Mutations in a nanobody designed against gluconolactonase

The target was gluconolactonase from Zymomonas mobilis subsp. mobilis: NGSTIGKITKFSPRLDAILDVSTPIEVIASDIQWSEGPVWVKNGNFLLFSDPPANIMRKWTPDAGVSIFLKPSGHAEPIPAGQFREPGSNGMKVGPDGKIWVADSGTRAIMKVDPVTRQRSVVVDNYKGKRFNSPNDLFFSKSGAVYFTDPPYGLTNLDESDIKEMNYNGVFRLSPDGRLDLIEAGLSRPNGLALSPDETKLYVSNSDRASPNIWVYSLDSNGLPTSRTLLRNFRKEYFDQGLAGLPDGMNIDKQGNLFASAPGGIYIFAPDGECLGLISGNPGQPLSNCCFGEKGQTLFISASHNVVRVRTKTFG

The starting nanobody, numbered sequentially along its chain, was: QVQLQESGGGLVQPGSSLRLSCAASGFTFSNYWMHWVRQAPGKGPEWVSVISYSGSNKNYATSVKGRFSISRDNPSKTLYLQMNSLRPEDSAVYYCARETGWDRYESGTYYFDYRGQGTQVTVSS

The predicted pose of the binder on its target:
């Protein structure tokens, strides 16, 4: 519609290979309760994104704007009173089967959605007989394994939910043959995640204001973590500067540059860990997740009540 | 100066309907998501409903869904709450509020920078 928000801040001249700081942050959708989990569906050239508290999955194209793709997107209606903060879908990715794989907070499962028929089916909903909390985000390896996070954000009272069955908030890996591994149980609020292009690293955000970190896990040849290091702590940005958001969704370009939500917006990190720049919304407006789309040079960003886009020089 | 003024409350019997109004001034009303919040004596505030900038998206607390309907008229800068099938537990002071944020990661509560003086709704059993 022509409106823009925010600004782009350059911390390093290396940002110039990634995007132009004068590039507008264009509003493409408004009137969203809380935008999350954008995914570009190449076969059909459209964006899907979740509105988890509204229990709606929305579709956007440039010529038709926003429409409803699935309602409900998550938990079937009626929603049990007092059990869910976010009954809808959240993170989404196109899987190796061409279907939309969904971290479905309200259904408490990883789900698949056929993009043509819009039929939903369960991929996995439990680990060792205990139901997931409320899956939030996911990321595929090249082999078709999926990593996903299971924080309590969909559940009323979070860790103290009456329906929570696990005493941890896990990060999981589901292999293509169906083996499910709990790969991290110690994070308080695991949220966004991404793999480096060579798949030697797994990035995981922790959305807890007491420990607002992006972690980097080294992976072995089986895709399992062997160690972790801290990429960045955001306590100063959250507490001292009062910047909106906490570490949340992320994505990665073909060069290995990480685009990660944290207090202040989407931070851009080079593969060596240097912070190159920051894409910010308006004051007080969190930017929660992002994806590359169109021909790979458009970064779509979920920005609370909006969805926005930024043109990039790099390819996702 | 931002002002929000609620009206339309009253004393009614169970099963009755009321329509609350909130007159807004001092800001660009159509740029803000607006909410209804209620507070019964001796209790903390309870979120009731939200409506988007254009009115195209609405949501409700589970306790009122199907009975209450939020709406807005941007030209007249007015927010409404239609309350049907009122129950004694709906008795409260109702406030309209201008949203500044949502504490999604922690408490799950909305942040508001302004609210009116409220309008009393009393449903006698």

Every structure and every effect on binding described here came from computational prediction, not from measurement.

1. Glu99→His/Tyr105→Asn, both in CDR3, was predicted to bind far more weakly than the starting design, which remained the running best. Glu99 had hydrogen-bonded to target His305. Tyr105 had lain among target Tyr153, Ser207, Gly245 and Leu246 and hydrogen-bonded to target Asp248. The mutant could not be placed reliably. Asparagine was plausibly too short to replace the ring, although either mutation could have been responsible.

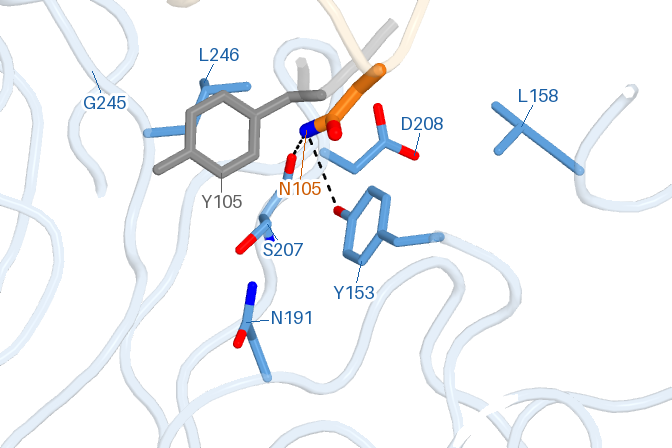
Tyr105→Asn near target Tyr153, Ser207 and Leu246, with the old side chain gray, the new one orange and target residues blue. In every panel, a dashed line is a polar contact in that particular model; the text follows the consensus of the predictions, so the two can differ.

2. With Val50→Ile/Thr100→Ser/Trp102→Tyr, predicted affinity increased greatly, and the mutant became the running best. In CDR2, Val50 had only grazed target Gln33, whereas the longer isoleucine rested against it. Tyr102 kept the contact with target Trp34 but gave up those that tryptophan had made with target Pro53 and Glu86. Neither residue at position 100 engaged the target steadily. Closer packing at Gln33 may have helped, but no mutation was tested alone.

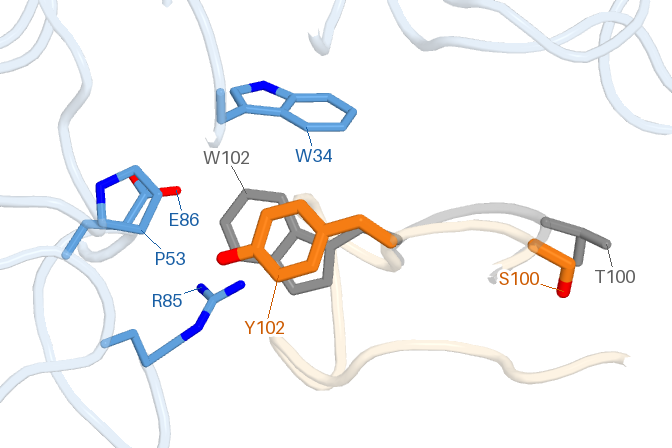
Trp102→Tyr/Thr100→Ser, with target Trp34, Pro53, Arg85 and Glu86.

3. The CDR2 mutant Ser52→His/Tyr53→Lys/Ser54→Asn/Ser56→Lys was predicted to bind much more weakly and was discarded. The serine side chains and the backbone at positions 53 and 54 had all hydrogen-bonded to target Asp31. No dependable binding arrangement emerged afterwards, suggesting that larger side chains disrupted this compact cradle for the aspartate.

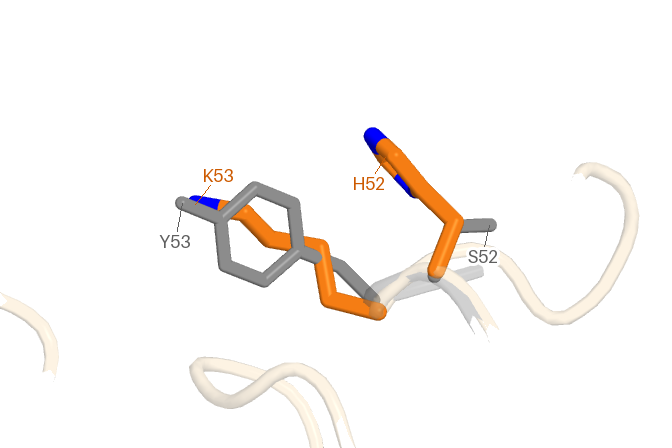
Tyr53→Lys/Ser52→His, with the previous binder superimposed on the new pose.

4. Ser54→Lys/Tyr102→Ile/Asp103→Trp/Tyr105→Phe was predicted to be severely damaging, so the running best stood. The mutations removed the hydroxyls that had linked Ser54 to target Asp31 and Tyr105 to target Asp248, along with the aromatic ring beside target Trp34. Asp103 had merely brushed target Arg85. The new complex was too uncertain to interpret, and the loss could not be assigned to one position.

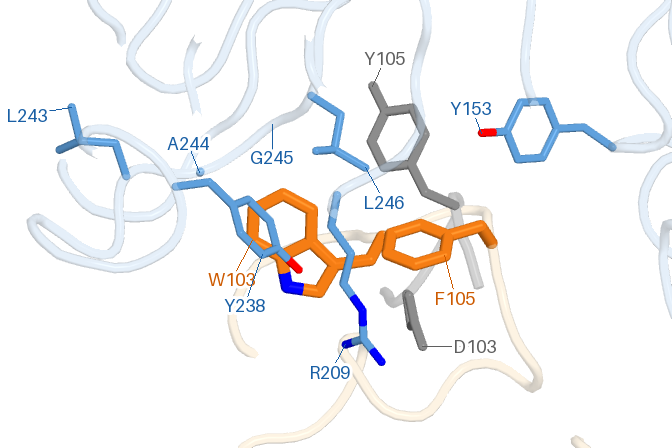
Tyr105→Phe/Asp103→Trp, with target Tyr153, Arg209, Tyr238 and Leu246.

5. For Ile50→Val/Asn59→Tyr/Ser107→Lys, predicted affinity decreased sharply, and the mutant was dropped. Asn59 had hydrogen-bonded to target Gln33 and the backbone of target Pro53. Tyrosine instead leaned on the target's Gln33 and Ala54 and bonded to its Arg58. Val50 lost hold of Gln33, while position 107 stayed at the fringe of target Arg85. The new contacts, including packing between Glu99 and target His305, apparently did not repay those lost.

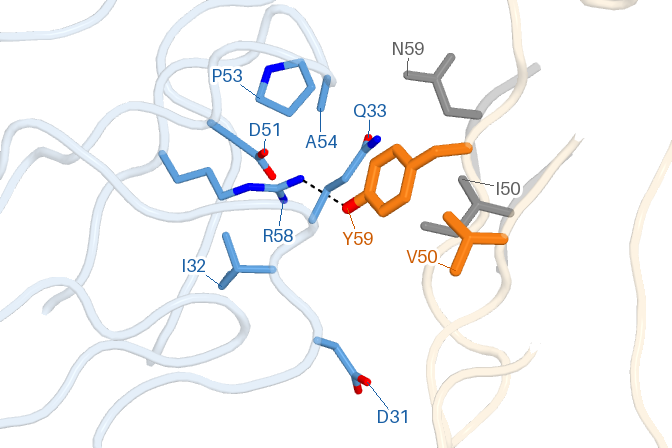
Asn59→Tyr/Ile50→Val, with target Gln33, Pro53, Ala54 and Arg58.

6. Asn57→Ser/Lys58→Thr/Arg104→Lys/Thr109→Ser was predicted to bind more tightly and became the running best. Like arginine, Lys104 lay against the target's Trp34, formed salt bridges with its Glu36 and Asp248, and made a backbone hydrogen bond to its Arg85. The bridge to target Glu86 disappeared. Ser57 kept a hydrogen bond to the backbone of target Asp31 but not the one to target Arg58, and Ser56 let go of Asp31. Positions 58 and 109 made no lasting contact. Since interactions were mainly lost, the contacts did not explain the gain.

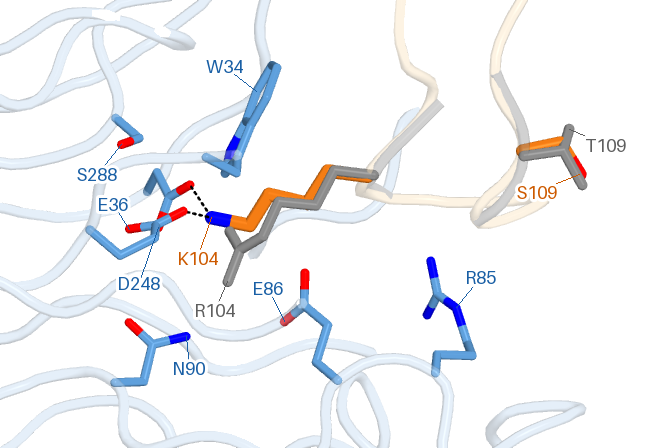
Arg104→Lys/Thr109→Ser, with target Trp34, Glu36, Glu86 and Asp248.

7. Trp33→Asn/Ile50→Gln was predicted to be highly damaging and was not kept. Trp33, in CDR1, had spread across target Asp31, Ile32, Gln33 and His305, with Ile50 also pressing on Gln33. The mutant had no well-defined position on the target. Polar amides probably could not replace the broad nonpolar surface of these side chains.

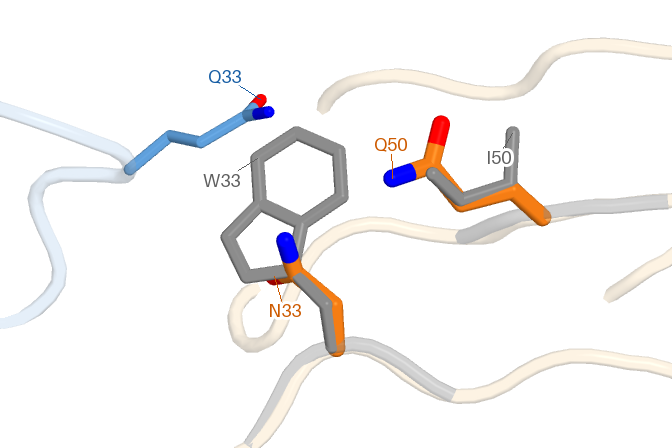
Trp33→Asn/Ile50→Gln near target Gln33, with the previous binder superimposed on the new pose.

8. After Tyr53→Arg/Gly101→Ser, predicted affinity decreased steeply, leaving the running best unchanged. Tyr53 had bonded to target Asp31 through its backbone, which arginine could also do, and Gly101 had had no regular partner. The old contacts offered no explanation, and the mutant gave no trustworthy complex to examine.

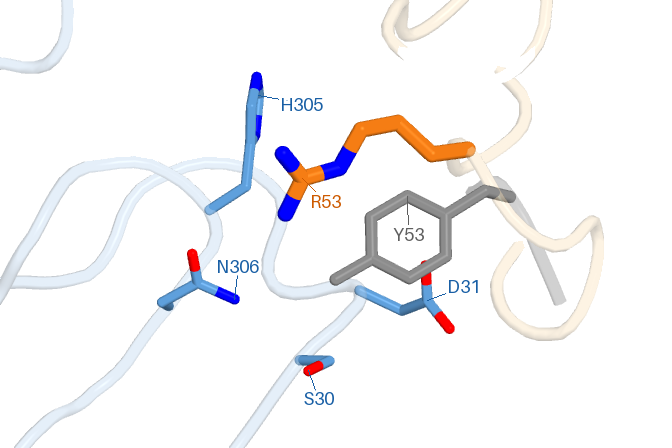
Tyr53→Arg, with target Ser30, Asp31, His305 and Asn306.

9. Ser57→Tyr/Gly101→Ser/Lys104→Arg was predicted to be tolerated but brought no advantage, and it was not adopted. Tyr57 traded the bond to target Asp31 for one to target Gln33, and lay along the target's Gln33, Ala54 and Arg58. Arg104 bridged to target Glu86 in place of Asp248, while Ser101 found no steady partner. Elsewhere, Tyr53 met target His305 and Ser56 regained Asp31, but Asn59 lost its bond to target Pro53 and framework Lys65 its salt bridge to target Glu77. Gains and losses seemed to cancel.

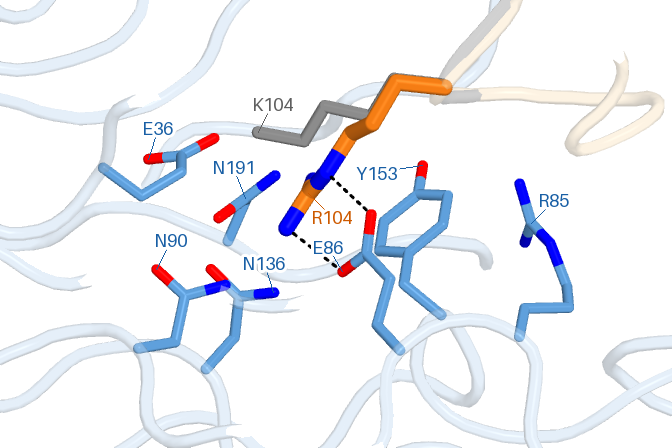
Lys104→Arg, with target Glu36, Arg85, Glu86 and Tyr153.

10. Tyr53→Arg alone was predicted to be slightly advantageous and was carried forward. The backbone hydrogen bond to target Asp31 persisted, and no new contact accounted for the small gain. Arginine by itself therefore did not explain the result for mutant 8.

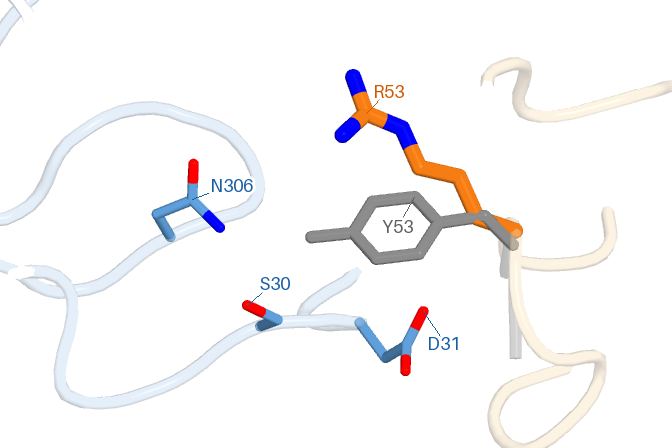
Tyr53→Arg, with target Ser30, Asp31 and Asn306.

11. Arg53→Tyr/Lys104→Arg/Ser107→Ala was predicted to bind more weakly than the running best and was set aside. Tyr53 lost the backbone bond, only skimming target Asp31 and His305. Arg104 again exchanged target Asp248 for Glu86, and position 107 remained marginal. The loosened hold on either aspartate may have contributed, although mutant 9 had tolerated the same exchange.

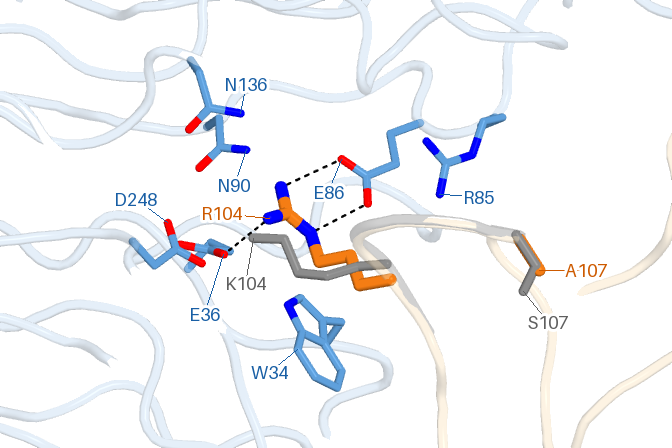
Lys104→Arg/Ser107→Ala, with target Glu36, Arg85, Glu86 and Asp248.

12. The single mutation Glu106→Asp caused a large decrease in predicted affinity and was rejected. Glu106 had sat near the like charge of target Asp208. The shorter aspartate instead lay against target Arg209 and formed a salt bridge with it. Binder Asp103 also bridged to Arg209, and Glu99 gained packing with target His305. These contacts looked favorable and left the decrease unexplained.

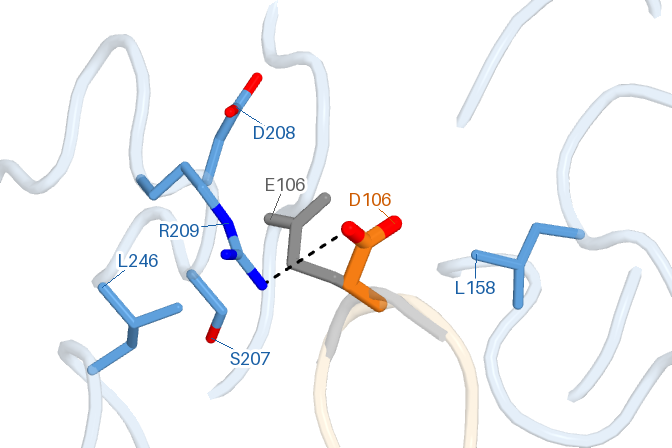
Glu106→Asp, with target Ser207, Asp208 and Arg209.

13. Ser57→Thr/Gly101→Ser/Lys104→Arg left predicted affinity essentially unchanged, and the running best was retained. Threonine, which shares serine's hydroxyl, preserved the bond to the backbone of target Asp31. Arg104 bridged to target Glu86 as well as Glu36 and Asp248, without evident benefit. Ser101, still lacking a steady contact, was tolerated here alongside Arg53, so the pairing in mutant 8 was not always harmful.

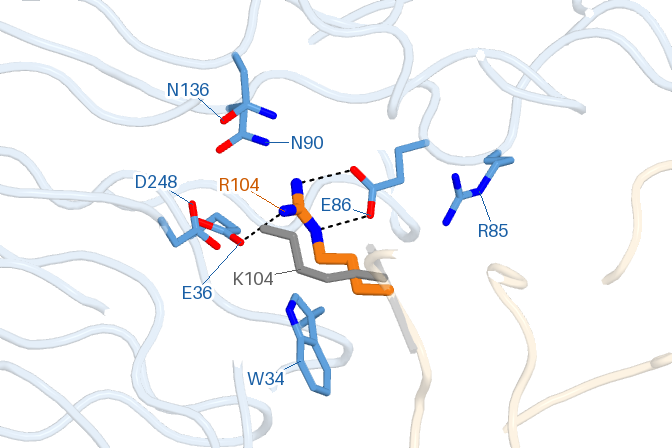
Lys104→Arg, with target Trp34, Glu36, Glu86 and Asp248.

14. Ser57→Thr/Gly101→Ala/Lys104→Arg was predicted to bind slightly more weakly and was not taken up. Thr57 and Arg104 made the same polar contacts as in mutant 13, whose sequence differed only at position 101. That pointed to a small cost for alanine, although it made no consistent target contact that would show why.

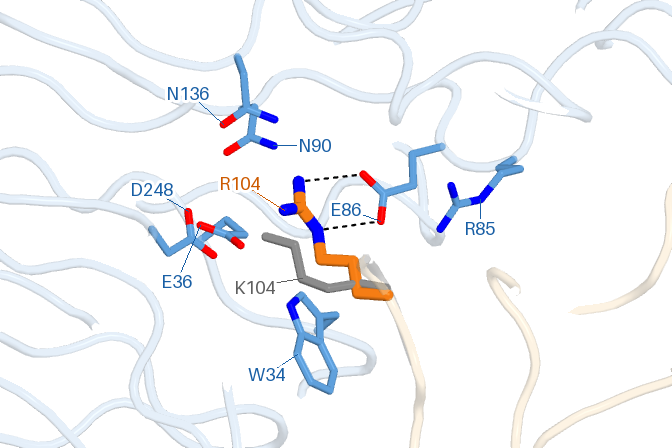
Lys104→Arg, with target Glu36, Arg85, Glu86 and Asp248.

The best design overall was mutant 10, which was predicted to bind far more tightly than the start, with a confidently modelled interface. It combined the mutations of mutants 2, 6 and 10: QVQLQESGGGLVQPGSSLRLSCAASGFTFSNYWMHWVRQAPGKGPEWVSIISRSGSSTNYATSVKGRFSISRDNPSKTLYLQMNSLRPEDSAVYYCARESGYDKYESGSYYFDYRGQGTQVTVSS

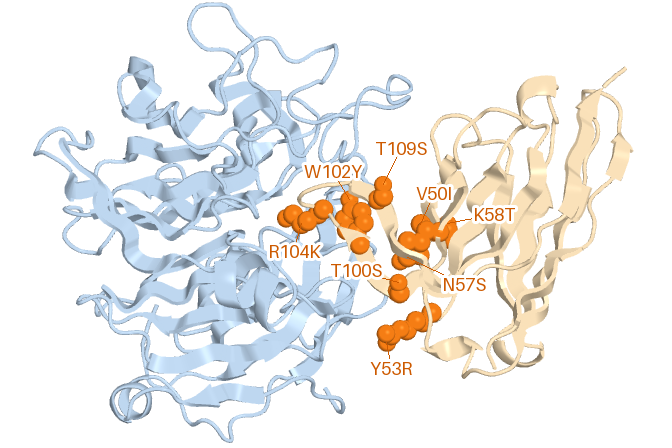
The final complex, with the target pale blue, the binder pale orange and side chains that differ from the start as orange spheres.

Against this target, the predictions favored broad nonpolar side chains, Trp33 and Ile50, over the target loop from Asp31 to Gln33. They also favored small hydrogen-bonding residues nearby: Ser52, Ser54 and Ser57 around target Asp31, and Asn59 at target Gln33 and Pro53. Position 53 bonded through its backbone, with arginine slightly preferred to tyrosine.

In CDR3, the preferred pattern was an aromatic residue at 102 against target Trp34, a positive charge at 104 reaching target Glu36 and Asp248, and tyrosine at 105 for both packing and hydrogen bonding. Binder Glu99, Tyr110 and Lys65 supplied further polar links to target His305, Gln33 and Glu77, respectively.

The predictions argued against crowding the serines at 52 and 54, replacing Trp33, Asn59 or Tyr105, and shortening Glu106, although only the last was tested in isolation. Additional salt bridges were no guarantee of higher predicted affinity.